# Shaping a minibinder against a DUF2508 protein

The binder covers two helices and their connecting loop on a DUF2508 domain-containing protein from Syntrophomonas. This surface mixes nonpolar side chains with many acidic ones. The binder is a 69-residue minibinder. Nothing here is measured: every structure and every effect on binding is a model's prediction.

Target sequence: MKICATIWDWACNYLVLKEDDESKKEVSLEDMLQDAHREVQEAENLFARVEDEEMIDYAILNLQAAEKRYNYLLKIMKEQGKAEESLES

Starting binder: QNSLESLLKVIREQLEIIKENADNPDYVREAIDERLEKFRKEYPGEFSDRALELIKEFLFRQLRKAAAQ

Predicted structure:
């Protein structure tokens, strides 16, 4: 009976995740933010290894793009937190 | 775009200063630092402080190589 209840809870959790996009959105946004942060670190590491003038152009563009993506996701996360706070009417 | 082209031009100018003044590394480091600060003020928010610091570190690396020759 307890094993059956655990399987049922797992199935309900799976179905709730499909119906509750808000939970999935929060996990997805956090995952995207983590990935963006890692890409900034990788772009910084690439920059540290650049020896060639032509590669510096690429390194700068790559880092700028990674930073803009990271900052954009931070902005969205802040706006999502603000919207959740406003739902208390 | 204009800020990126300007930054790349600054980098190339500093590389020439490095080649011409490798025997005076303290002077070159101050010139690099001053020029990048000027660029930061000319194009605020276009590049992060971290990006400009990495560019400075790249230029210092080139200076050490040139001074060792």
């Amino acid at each position: 009976m307890k094993i059956c209840a655990t399987i049922w809870d797992w199935a309900c959790n799976y179905l709730v995740l499909k119906e509750d996009d808000e939970s999935k959105k929060e996990v997805s946004l956090e995952d995207m933010l983590q990935d963006a942060h890692r890409e900034v670190q990788e772009a910084e590491n690439l920059f540290a290894r650049v020896e060639d003038e032509e590669m510096i152009d690429y390194a700068i563009l790559n880092l700028q793009a990674a930073e803009k993506r990271y900052n954009y996701l931070l902005k969205i996360m802040k706006e999502q937190g603000k919207a959740e706070e406003s739902l208390e009417s | 775009q204009n800020s990126l082209e300007s930054l790349l031009k600054v980098i190339r100018e500093q590389l020439e200063i490095i080649k011409e003044n490798a025997d005076n590394p303290d002077y070159v480091r101050e010139a690099i630092d001053e020029r990048l600060e000027k660029f930061r003020k000319e194009y605020p928010g276009e590049f992060s402080d971290r990006a400009l610091e990495l560019i400075k570190e790249f230029l210092f690396r080139q200076l050490r190589k040139a001074a060792a020759q």

At the start, L4, L7, L8, I11 and L15 of binder helix 1 lie against target L61, I60, D57, I56 and E53, respectively. Binder loop residues F47 and S48 reach target I60, Q64 and E67, while helix 3 runs from target E44 past F47 to the loop around V50 and E51. Both chains have an F47, so watch which is meant.

Each variant swaps binder residues and is compared with the working design, the best one so far.

## 1. F58→H + R61→W

With F58→H + R61→W, binding is expected to fall sharply relative to the starting design. In helix 3, F58 rests against target V50, E51 and I56, and R61 hydrogen-bonds to the backbone of target A48 and V50. The variant cannot be placed reliably on the target, so its contacts cannot tell us which swap matters. Neither is kept.

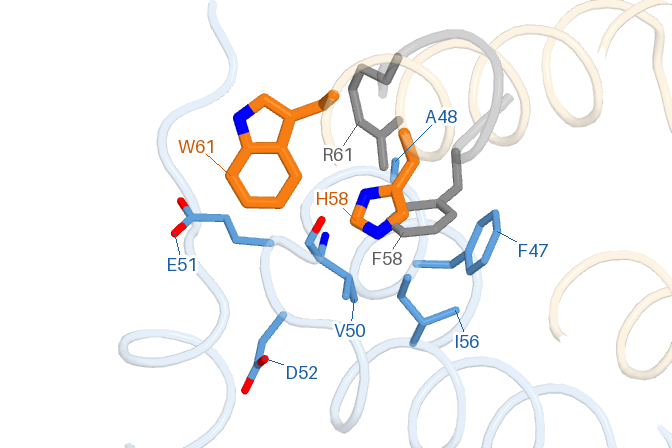
F58→H + R61→W, with old side chains gray, new ones orange, and target F47, A48, V50, E51, D52 and I56 blue. Dashes in these pictures mark polar contacts in a single prediction; the text follows the consensus of the predictions, so the two can differ.

## 2. Q62→M

Q62→M is predicted to stabilize the complex. The glutamine in helix 3 only grazes target E51, whereas methionine settles against it. A flexible nonpolar chain can cover the carbon portion of a glutamate, which may explain the gain. M62 enters the working design.

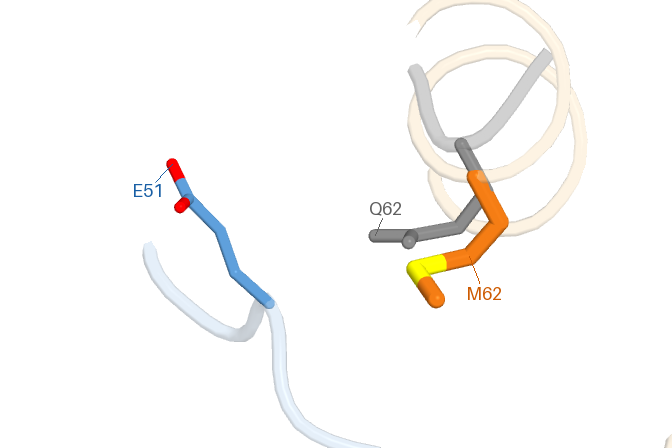
Q62→M beside target E51.

## 3. F58→H

If F58→H is introduced alone, modelled binding weakens greatly. Phenylalanine covers target V50, E51 and I56, but with histidine no dependable binding arrangement emerges. The smaller, more polar ring is probably a poor partner for valine and isoleucine. F58 stays.

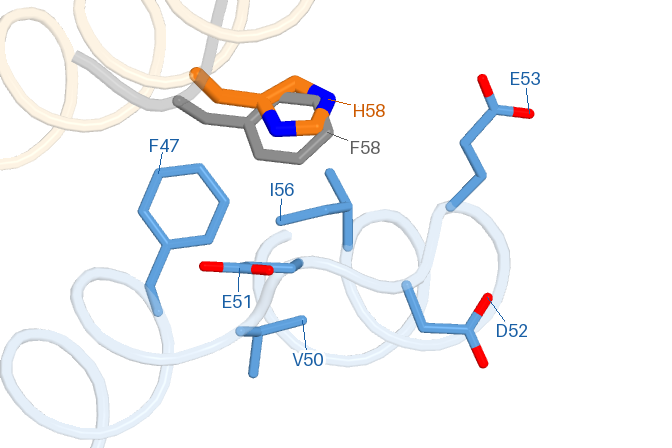
F58→H among target F47, V50, E51, D52, E53 and I56.

## 4. L4→H

With L4→H, binding is expected to increase over the working design. Leucine in helix 1 touches target L61. Histidine keeps that contact, reaches target I60 and hydrogen-bonds to target D57, so its ring seems suited to this boundary between nonpolar and acidic surface.

Elsewhere, binder R12 moves its salt bridge from target D57 to E53, and binder E46 gains a backbone hydrogen bond to target Q64. H4 is carried forward.

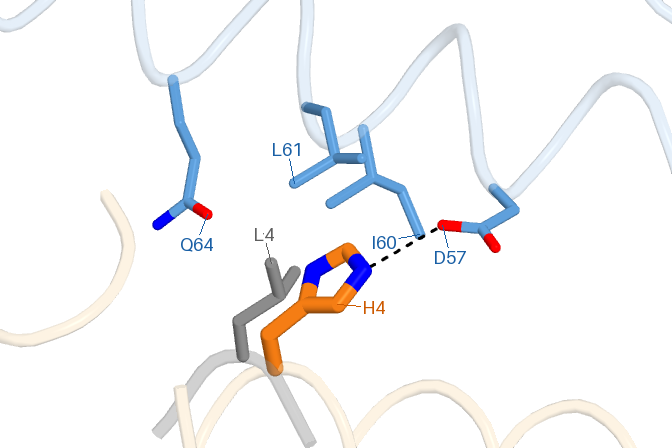
L4→H near target D57, I60, L61 and Q64.

## 5. R50→K + A51→E

R50→K + A51→E is predicted to destabilize the complex. In helix 3, lysine gives up arginine's salt bridge with target E44. The new glutamate contacts target L63 and Q64, but brings a negative charge close to target E67, which loses its hydrogen bond with binder S48. The lost bridge and the likely repulsion could each contribute. Both swaps are dropped.

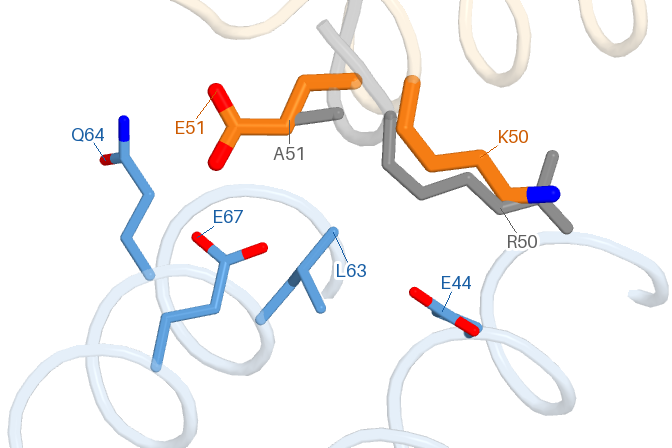
R50→K + A51→E with target E44, L63, Q64 and E67.

## 6. I55→T

If I55→T is introduced, predicted binding stays about the same. Isoleucine in helix 3 sits against target F47 and I60, while the smaller threonine only brushes target F47.

Other contacts shift, perhaps in compensation. Binder L8 and F47 pick up target I60, and binder S3 hydrogen-bonds to target Q64. Against that, binder E46, R50 and R61 lose their respective hydrogen bond to target Q64, salt bridge with E44 and packing against A48. The working design keeps I55.

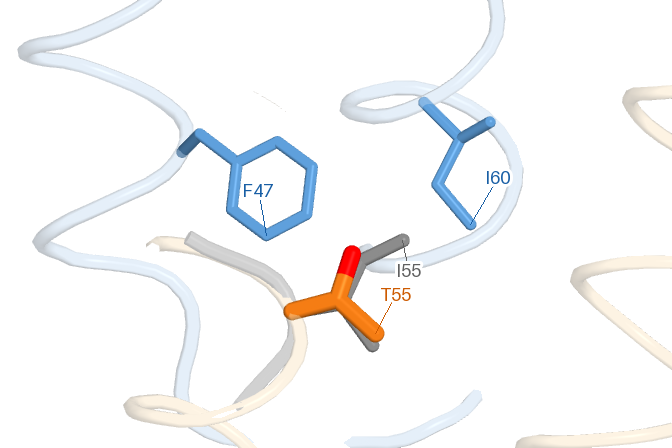
I55→T beside target F47 and I60.

## 7. L15→H + F47→L

With L15→H + F47→L, binding is expected to decrease. Position 15 in helix 1 trades packing against target E53 for a hydrogen bond to it. In the binder loop, leucine scarcely reaches target Q64, where phenylalanine rests. Loss of the ring is a plausible cause, although the pair does not isolate it. Neither swap is retained.

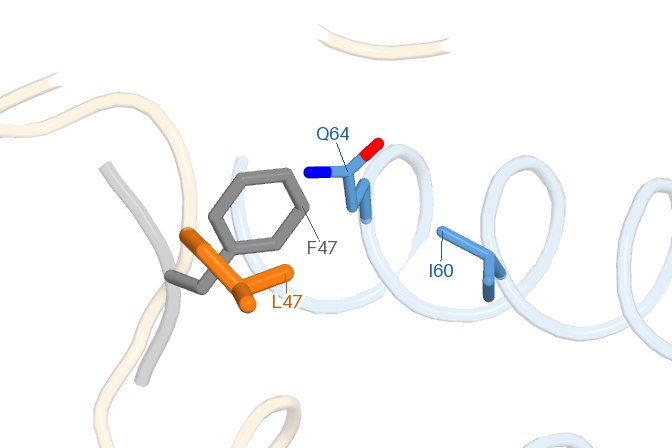
F47→L near target I60 and Q64.

## 8. R50→H

The computed outcome of R50→H is a less stable complex. Histidine still touches target E44 and hydrogen-bonds to it, but the salt bridge is gone. Since histidine is shorter than arginine and mostly neutral, this suggests that E44 prefers a positive charge that reaches it. R50 remains.

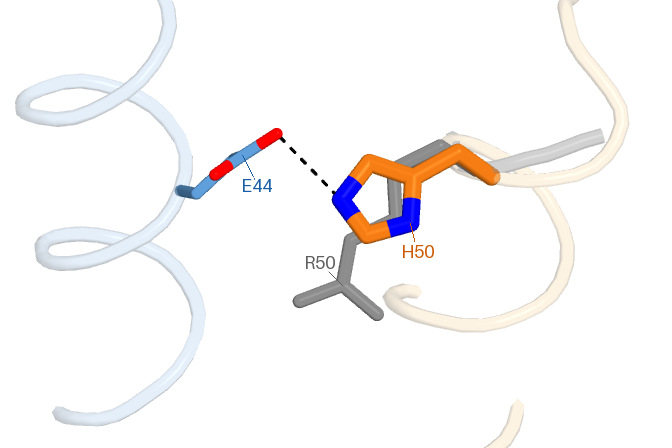
R50→H beside target E44.

## 9. F47→G

If F47→G is introduced, predicted binding becomes much weaker. The binder loop loses its packing against target Q64, and glycine only skims target E67. Binder E46 and S48 lose their hydrogen bonds to those same residues, and binder R12 loses its salt bridge with target E53. The ring may help position the loop, which glycine would leave more flexible. The swap is discarded.

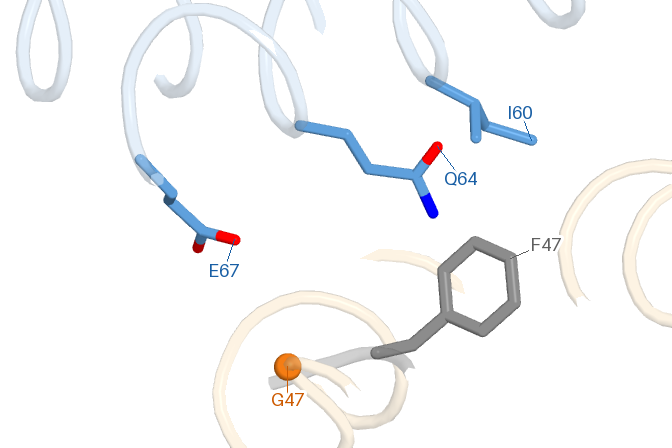
F47→G with target I60, Q64 and E67.

## 10. F58→H

With F58→H, now in a design carrying H4 as well as M62, binding is expected to drop steeply. Histidine retains contact with target I56 but loses V50 and E51, and binder R61 no longer bonds to the backbone of target V50. Phenylalanine thus appears to hold this part of helix 3 against the target loop, and it stays.

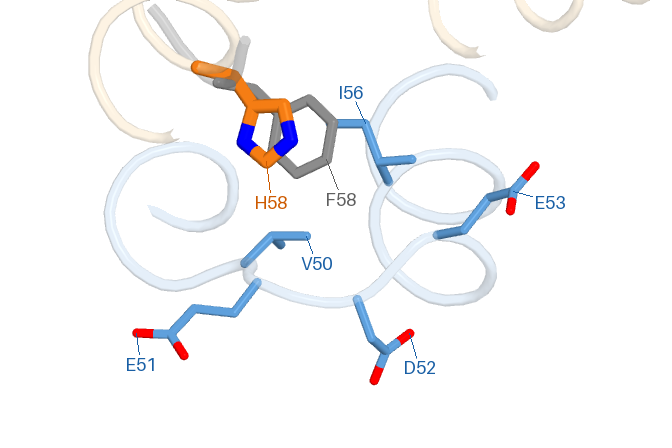
F58→H among target V50, E51, D52, E53 and I56.

## 11. A51→Q + L54→K

A51→Q + L54→K is predicted to destabilize the complex severely. Glutamine lies against target L63 and E67, which alanine hardly reaches, and hydrogen-bonds to E67. Lysine, one turn along helix 3, keeps leucine's contacts with target E44 and F47.

However, binder E46 loses its bond to target Q64, and binder F58 loses contact with target E51. Partly burying lysine's charge may also be costly, but neither swap is tested alone. Both are set aside.

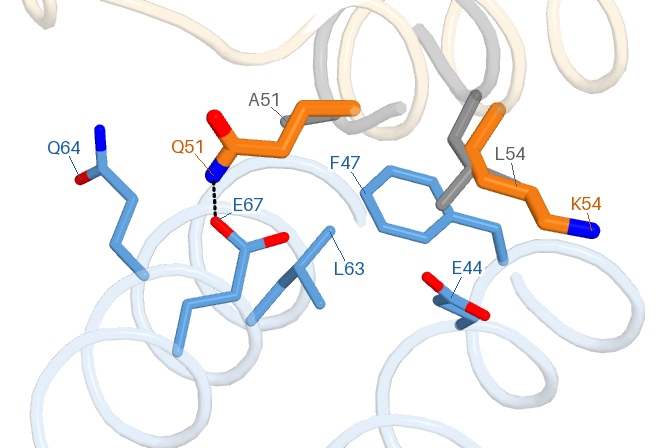
A51→Q + L54→K with target E44, F47, L63, Q64 and E67.

## 12. L54→M

If L54→M is introduced, modelled binding is essentially unchanged. Methionine meets target E44 and F47 just as leucine does, suggesting that a similarly sized nonpolar chain can do the same job. The working design keeps L54.

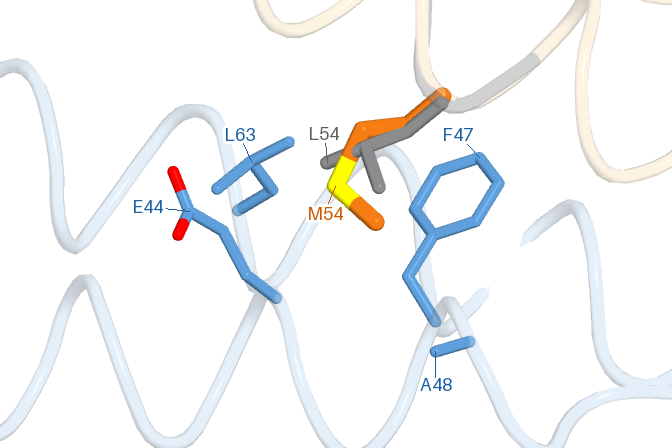
L54→M near target E44, F47, A48 and L63.

## 13. L7→Y

With L7→Y, binding is expected to fall far below that of the working design. Tyrosine in helix 1 contacts target I60, as leucine does, but binder H4 loses its own contact with I60 and binder E46 its bond to target Q64. The bulky ring may crowd the interface and displace these partners. L7 is retained.

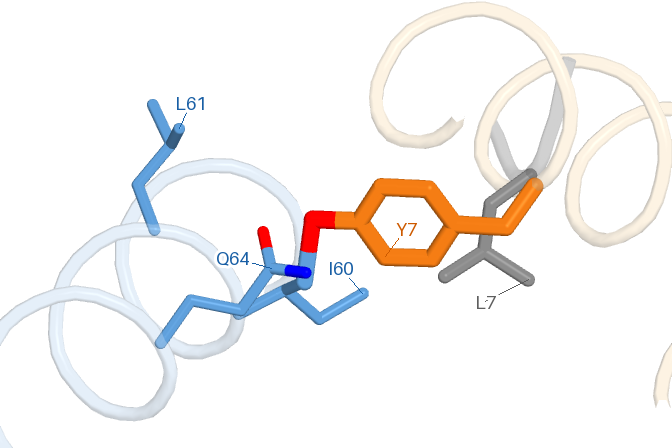
L7→Y near target I60, L61 and Q64.

## 14. R61→Q

R61→Q is computed to destabilize the complex. In the working design, arginine leans on target A48 and hydrogen-bonds to the backbone of target F47 and V50. Glutamine makes only glancing contact with target F47 and A48, and binder F58 slips off target E51. Arginine's length and multiple donors probably suit these backbone carbonyls. R61 stays.

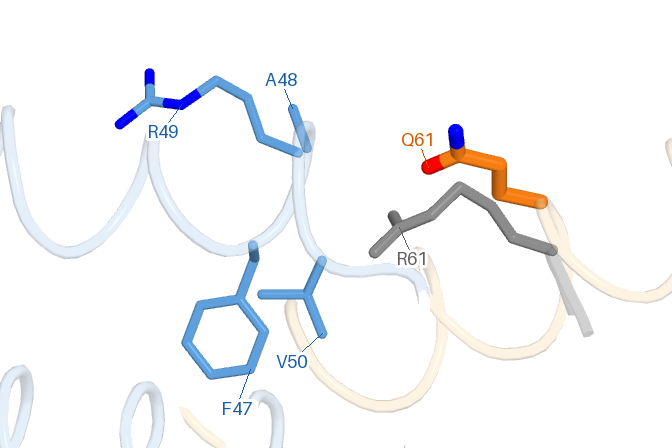
R61→Q beside target F47, A48, R49 and V50.

## 15. D23→G + A51→I

If D23→G + A51→I is introduced, predicted binding improves. Where alanine hardly meets the target, isoleucine fits against target L63, Q64 and E67, and binder F47 regains contact with target I60. Position 23, in a binder loop, has no lasting target contact before or after.

Filling the space at position 51 without adding charge is the likelier explanation, though an indirect effect of glycine cannot be excluded. Both swaps are carried forward.

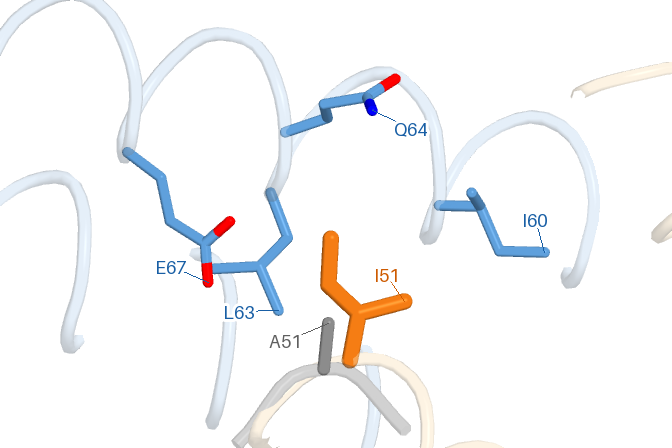
A51→I among target I60, L63, Q64 and E67.

## 16. S3→A + Q14→L

With S3→A + Q14→L, binding is expected to stay level with the working design. Neither helix 1 position makes a steady contact with the target, before or after, which is consistent with the lack of change. The swaps are not adopted.

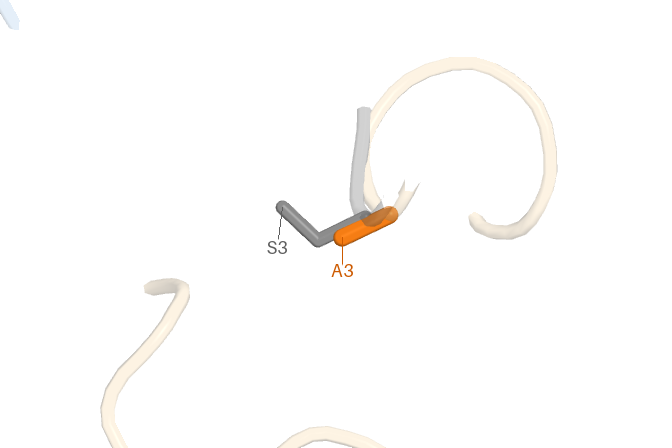
S3→A, with no target residue close enough to be drawn.

## What this target wants from a binder

The best design overall carries L4→H + D23→G + A51→I + Q62→M. It is predicted to bind far better than the start, and its interface is modelled with confidence.

Final binder: QNSHESLLKVIREQLEIIKENAGNPDYVREAIDERLEKFRKEYPGEFSDRILELIKEFLFRMLRKAAAQ

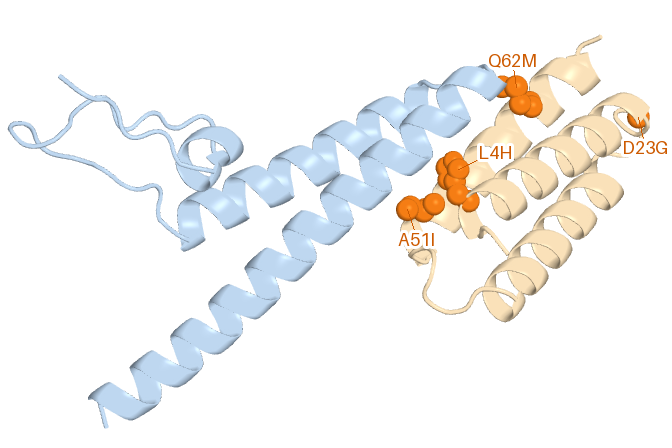
The final complex, with the target pale blue, the binder pale orange and side chains that differ from the start as orange spheres.

The predictions favor a largely nonpolar interface, anchored by binder F58 on target V50, E51 and I56, and by binder F47 on target I60 and Q64. They favor leucine at binder position 7, methionine at 62 and, on the evidence of a paired swap, isoleucine at 51. Position 54 accepts leucine or methionine, and 55 tolerates threonine.

Among polar contacts, they favor binder H4 beside target D57, R50 paired with target E44, and R61 reaching the target backbone. They weigh against histidine at binder position 58, loss of the ring at 47, tyrosine at 7 and shorter replacements for either arginine. Glutamate at 51 and lysine at 54 also look unfavorable, although each appears only alongside another swap.